# Editing a nanobody against a TIGR00296 family protein

The target is a bacterial protein of the TIGR00296 family, or possibly one domain of it. The site combines helices, strands and loops, mixing hydrophobic side chains with charged ones.

Target sequence: MEKEKAKILINLARESIEKGLKGKMYEPENIDTSKEIKEEFNYKRGVFTSLYVYPEKKLRGCIGVPYPVYPLWKAVIISSYESAFCDPRFNPLKKEEFSKIVIELTILTEPEKLTGEPEDYINQIEIGKHGLIVQRGIFKGLLLPQVAIEWNFNEEEFLSETCLKAGLPDNAWKDKDTSVYRFSGILIKEKEPFGEIEVKDLSSL

Starting nanobody: DVQLVESGGGLVQPGGSLRLSCAASESLFRYWARAWYRQGPGEQRELVAVIEPDGTPNYADSVKGRFTISRDNAKNMVYLLMSNLRPEDTAVYYCNRYNWEPWGQGTQVTVSS

Folding the sequences together gives this model.
Amino acid sequence: MEKEKAKILINLARESIEKGLKGKMYEPENIDTSKEIKEEFNYKRGVFTSLYVYPEKKLRGCIGVPYPVYPLWKAVIISSYESAFCDPRFNPLKKEEFSKIVIELTILTEPEKLTGEPEDYINQIEIGKHGLIVQRGIFKGLLLPQVAIEWNFNEEEFLSETCLKAGLPDNAWKDKDTSVYRFSGILIKEKEPFGEIEVKDLSSL
Amino acid sequence: DVQLVESGGGLVQPGGSLRLSCAASESLFRYWARAWYRQGPGEQRELVAVIEPDGTPNYADSVKGRFTISRDNAKNMVYLLMSNLRPEDTAVYYCNRYNWEPWGQGTQVTVSS
Repeated sequence: MEKEKAKILINLARESIEKGLKGKMYEPENIDTSKEIKEEFNYKRGVFTSLYVYPEKKLRGCIGVPYPVYPLWKAVIISSYESAFCDPRFNPLKKEEFSKIVIELTILTEPEKLTGEPEDYINQIEIGKHGLIVQRGIFKGLLLPQVAIEWNFNEEEFLSETCLKAGLPDNAWKDKDTSVYRFSGILIKEKEPFGEIEVKDLSSL
Repeated sequence: DVQLVESGGGLVQPGGSLRLSCAASESLFRYWARAWYRQGPGEQRELVAVIEPDGTPNYADSVKGRFTISRDNAKNMVYLLMSNLRPEDTAVYYCNRYNWEPWGQGTQVTVSS
């Protein structure tokens, strides 16, 4: 993703949070988004918006729209509002904090279903590059690539923990009725509040 | 103060029907998948039905064909129409976002002859 396009998405995130700070009656459609931006980012992706206190890089909020159900432009707006105001681990973001945070967008790639026998799944997963989705009937769970690094999971542990996230037994990925998907991500982050944008494509590592 | 208010529970005979309602006051209600859960006596809370923002439903095997989940995004409402009720459907029913931590008070459904 080009830095100019990445900056547009960060600006949408900033506008979403700023609008939320100014009013309680918030709708994504009320963000003034040009027709060109909507057309450019009309494709559906999962998105996480992470907010960090600058310069300490302490987590301040992180909520995602994890499945590709909305156009990217809309998913960024929704995820950013929720991360600022609706993360139950934190109080809603205050106006005085707005200039003291940095934003990181994680845009998820389209999920790819793992193939072959369950024993073959381990060779299709790269720790630090891939996230996982597990689905069996009504049960569905997702873990981001960072989770495996943070908790030092190997591939089998990552599969098991994703099953637990879905509300399934930890060995559910071994059942043929369970679908397992991998995905990666594009990271877009501010180096400092309102500052330079950095883009990192995890799928090319 | 809970932002989720479940209602519509009660005592019903086997084979009967009930319609549960869930009122939510969240700003972005319509953009999230919504779910009904239930917890029977001495049991863990279990997922019963999920409805996506676009209205696409999914059901646990135990209720498929008998229960219908729906939503009204304009009114911030989620519904669970329960038909052909059985004694094993007796539980406190909760609504929430799919995989979300805060819980409401729930609504009691008792299926008894």

Residues are numbered sequentially along each chain, not by an antibody scheme. All structures and outcomes here are computed predictions, untested by experiment. Each variant is built on and compared with the incumbent, the best design so far.

## N99S

Problem: What happens when the binder's Asn99, in CDR3, shrinks to serine?

Solution: Predicted affinity falls. Asn99 only grazes the target's Lys140 and Lys165, and the serine variant has no reliable placement, so the contacts leave the loss unexplained.

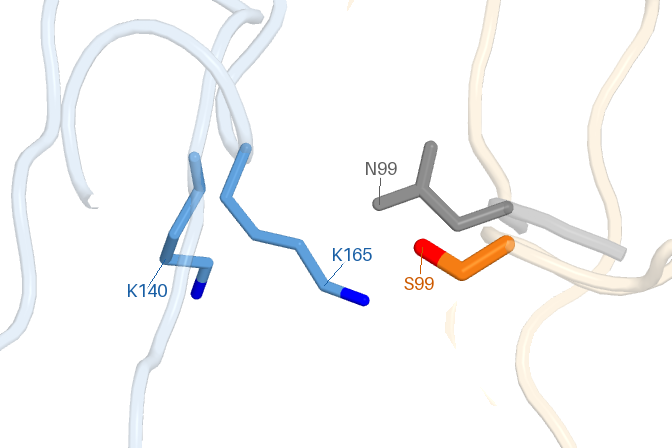
N99S near target Lys140 and Lys165, with the old side chain gray, the new one orange and target residues blue. In every panel, a dashed line is a polar contact in that particular model; a bond that most other predictions lack is treated as absent in the text.

## R30I

Problem: Can isoleucine replace the binder's Arg30 in CDR1?

Solution: The variant is a far poorer predicted binder. Arg30 forms salt bridges with the target's Glu27 and Glu29, whereas the isoleucine variant cannot be placed confidently. Leaving these acids without their positive partner is the likely cost.

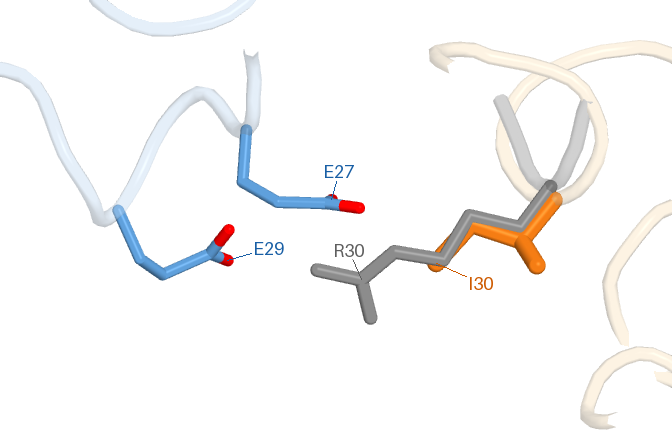
R30I beside target Glu27 and Glu29.

## Y31R

Problem: How does arginine fare in place of the binder's Tyr31, also in CDR1?

Solution: The calculation strongly disfavors it. Tyr31 rests against the target's Pro28, Tyr70 and Ile78, hydrogen-bonds to Glu29, and makes a backbone hydrogen bond with Tyr70. Arginine yields no dependable pose, perhaps because a flexible, charged chain covers this hydrophobic patch poorly.

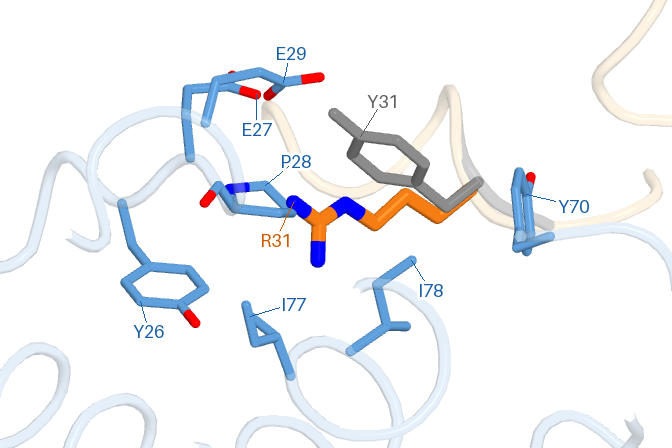
Y31R laid onto the earlier design's pose, near target Pro28, Glu29, Tyr70 and Ile78.

## N58G

Problem: What follows when the binder's Asn58, in CDR2, becomes glycine?

Solution: Predicted affinity rises, and this variant becomes the incumbent. Asn58 hydrogen-bonds to the backbone of target Gly137 and packs against Ile138, while glycine merely brushes Ile138. Lost contacts do not explain a gain, though glycine might relieve crowding or backbone strain.

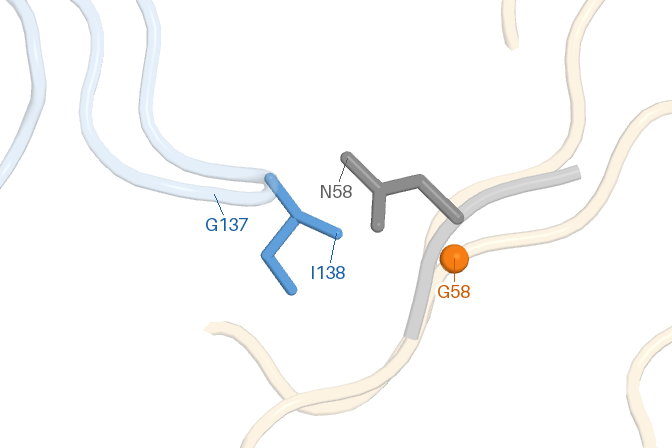
N58G beside target Gly137 and Ile138.

## Y31E

Problem: Does an acid suit the binder's position 31?

Solution: Predicted binding is much weaker. The tyrosine's packing on target Pro28, Tyr70 and Ile78 gives way to an uncertain pose. Since both charges fare badly, the missing ring is the likelier cause, although nearby target glutamates may also repel an acid.

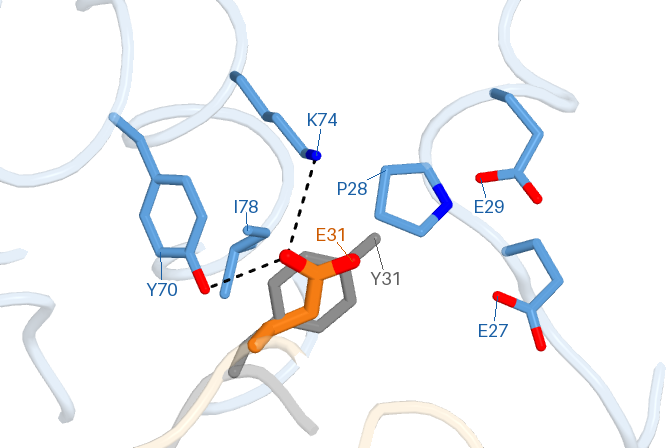
Y31E among target Glu27, Pro28, Glu29, Tyr70 and Ile78.

## W32I

Problem: Can isoleucine stand in for the binder's Trp32 in CDR1?

Solution: The edit is predicted to destabilize the complex greatly. Trp32 lies against the target's Val65 and Glu82 and hydrogen-bonds to that glutamate. Isoleucine only skims target Tyr70, and contacts shift at binder Ser27 and Leu28. Hydrophobicity alone seems insufficient without tryptophan's reach and ring NH.

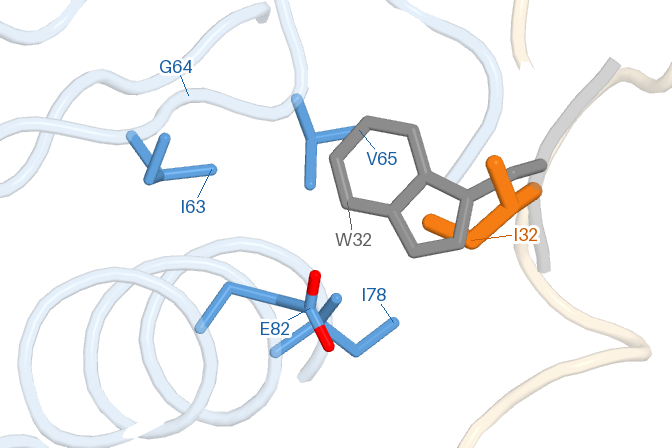
W32I near target Ile63, Val65, Ile78 and Glu82.

## Y31Q

Problem: What about neutral, polar glutamine at the binder's position 31?

Solution: Predicted affinity falls sharply. Again no trustworthy pose replaces the tyrosine's fit against target Pro28, Tyr70 and Ile78. Glutamine can hydrogen-bond and carries no charge, which strengthens the inference that this patch needs the ring's broad surface.

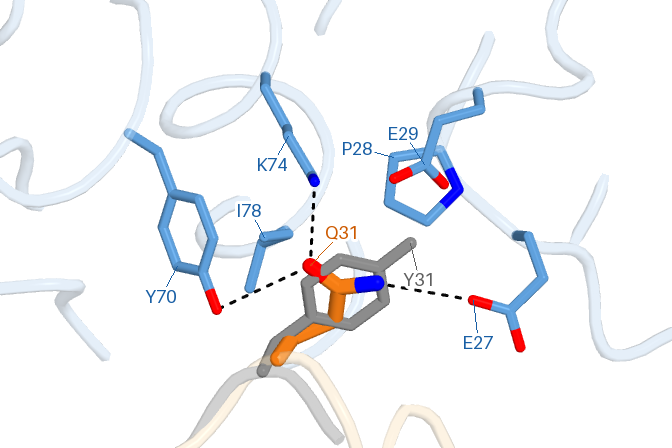
Y31Q among target Pro28, Glu29, Tyr70 and Ile78.

## L28Y

Problem: What does tyrosine do in place of the binder's Leu28 in CDR1?

Solution: Predicted binding is essentially unchanged, so the incumbent stays. Leucine packs against the target's Tyr26, Pro28, Tyr81 and Glu82. Tyrosine keeps Pro28 and Tyr81, reaches Met25 and Ile78, and hydrogen-bonds to the Tyr26 backbone. Binder Ser27 gains packing, but binder Tyr31 loses its bond to target Glu29, so gains and losses may cancel.

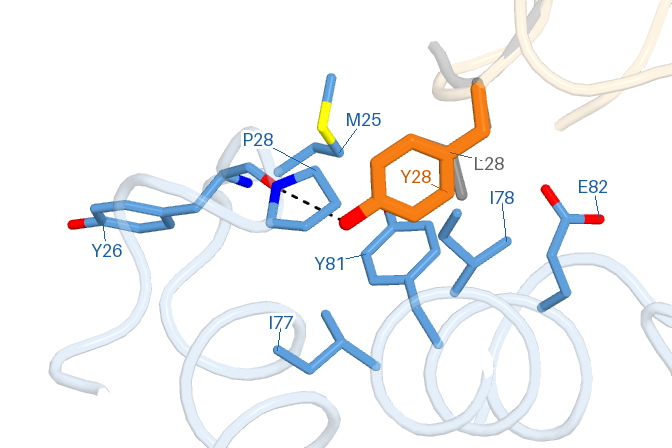
L28Y among target Met25, Tyr26, Pro28, Ile78 and Tyr81.

## W100F

Problem: How does phenylalanine compare with the binder's Trp100 in CDR3?

Solution: It makes a poorer predicted binder. Tryptophan spans the target's Ile63 and Pro88, but phenylalanine keeps only Pro88, and binder Leu28 slips off target Tyr26. The smaller ring is probably too short to bridge this surface.

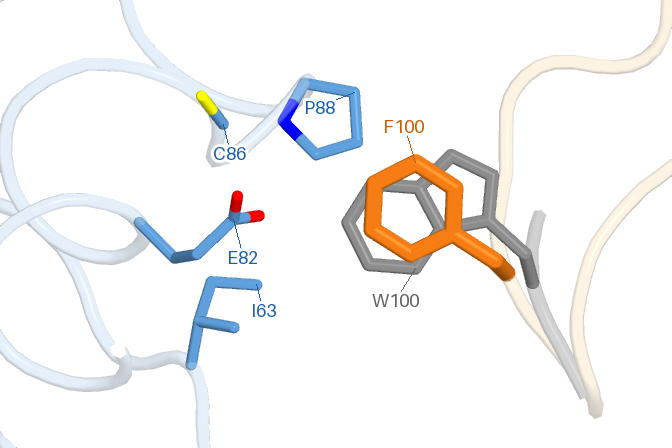
W100F near target Ile63 and Pro88.

## L28F

Problem: How does phenylalanine fare at the binder's position 28?

Solution: The calculation favors it, and the new incumbent carries both N58G and L28F. Relative to leucine, the ring keeps target Tyr26, Pro28 and Tyr81, leaves Glu82, and adds Met25, Glu27 and Ile78. Binder Ser27 gains a hydrogen bond to the target's Met25 backbone and packing on Tyr81, while binder Tyr31 settles against target Glu27.

Broader packing apparently outweighs the bonds that binder Arg30 and Tyr31 lose to target Glu29. Tyrosine may fall short of this gain because its hydroxyl must also be accommodated.

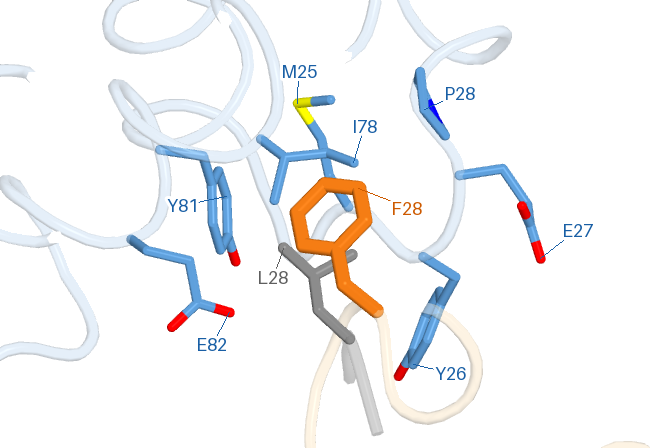
L28F among target Met25, Tyr26, Pro28, Ile78 and Tyr81.

## Y98D

Problem: What if the binder's Tyr98, in CDR3, becomes aspartate?

Solution: Predicted binding is weaker. Tyr98 hydrogen-bonds to the backbone of target Ile138 and Lys140 and leans on Lys140. Aspartate holds no lasting contact, even with that lysine, and is probably too short. New packing between binder Trp100 and target Cys86 does not compensate.

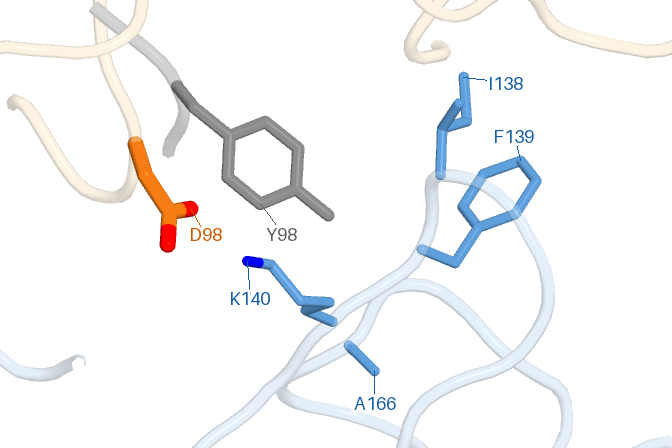
Y98D near target Ile138, Phe139 and Lys140.

## E26W

Problem: What comes of tryptophan at the binder's Glu26 in CDR1?

Solution: The calculation disfavors the edit. Both side chains scarcely reach the target's Tyr26, and binder Tyr31 loses its packing on target Glu27. The added bulk may disturb the loop without earning any contact.

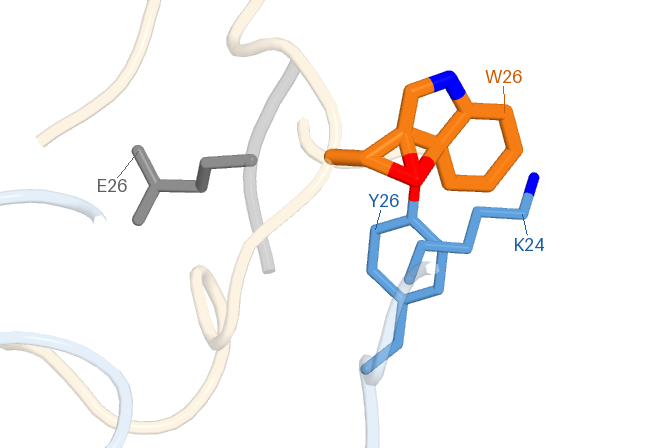
E26W near target Lys24 and Tyr26.

## E101N

Problem: Does changing the binder's Glu101, in CDR3, to asparagine matter?

Solution: Predicted affinity holds about level, and the incumbent remains. Either residue just brushes target Pro88, suggesting that the charge matters little here. Binder Trp32 loses its packing on target Val65 without evident cost.

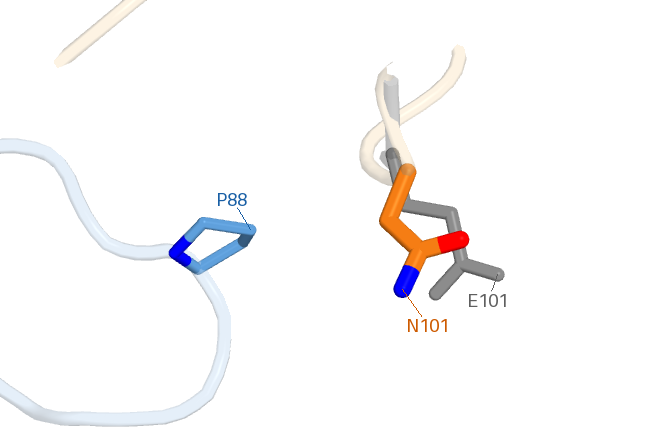
E101N near target Pro88.

## F28N

Problem: Can asparagine take over from the binder's Phe28?

Solution: Predicted affinity falls steeply. Of the ring's packing partners, asparagine retains only target Tyr26, and binder Ser27 loses its hydrogen bonds to target Met25 and Tyr81. A new hydrogen bond to target Glu82 and a restored salt bridge from binder Arg30 to target Glu29 apparently cannot repay the lost hydrophobic burial.

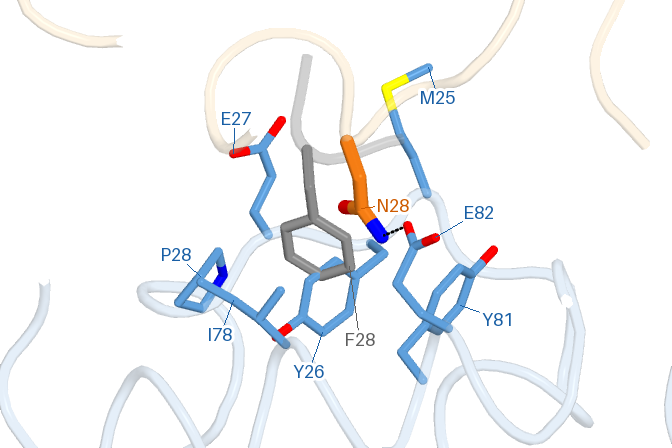
F28N among target Tyr26, Pro28, Ile78, Tyr81 and Glu82.

## E26Y

Problem: How does tyrosine do at the binder's position 26?

Solution: The edit is predicted to destabilize the complex. It trades a faint touch on target Tyr26 for faint touches on Met25, Glu82 and Cys86. Binder Ser27 loses its hydrogen bond to target Met25, binder Phe28 leaves that methionine, and binder Tyr31 leaves target Glu27. As with tryptophan, a ring here seems to unsettle its neighbors.

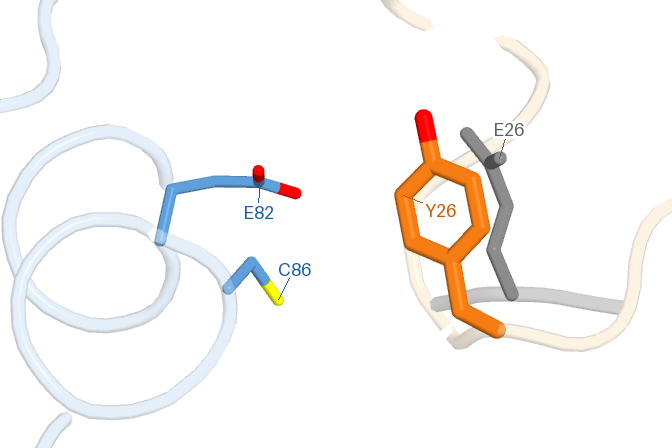
E26Y near target Glu82 and Cys86.

## What this target wants

The best design carries L28F and N58G. Its predicted binding is far stronger than the starting nanobody's, and its modelled interface is moderately confident.

Final sequence: DVQLVESGGGLVQPGGSLRLSCAASESFFRYWARAWYRQGPGEQRELVAVIEPDGTPGYADSVKGRFTISRDNAKNMVYLLMSNLRPEDTAVYYCNRYNWEPWGQGTQVTVSS

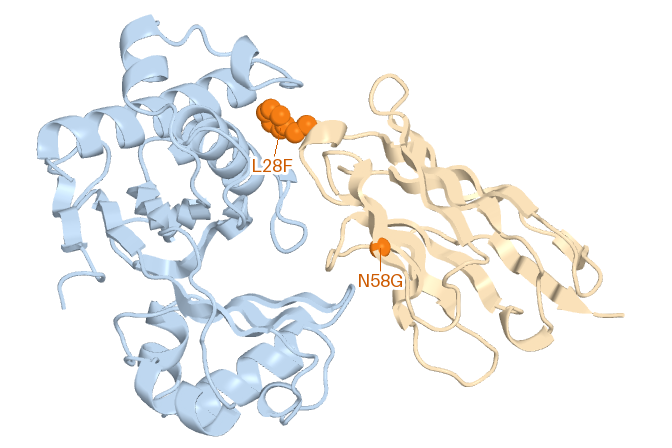
The final complex, with the target pale blue, the binder pale orange and side chains that differ from the start as orange spheres.

In the binder's CDR1, the predictions favor phenylalanine at 28 against target Pro28, Ile78 and Tyr81, and tyrosine at 31 against target Pro28, Tyr70 and Ile78. They also favor arginine at 30, paired with target Glu27, and tryptophan at 32, over target Val65 and Glu82.

In CDR3, they favor Tyr98 and Asn99 along the target's backbone around Lys140, and Trp100 spanning target Ile63 and Pro88. Binder Arg97 pairs with target Glu82 and binder Leu47 meets target Ile138 and Phe139, though neither position is varied. Glycine is preferred to asparagine at binder position 58, while 101 tolerates asparagine.

The calculations disfavor shrinking the binder's interface aromatics, swapping them for polar or charged side chains, removing the charge at 30, and placing bulky rings at 26, where they find little to pack against.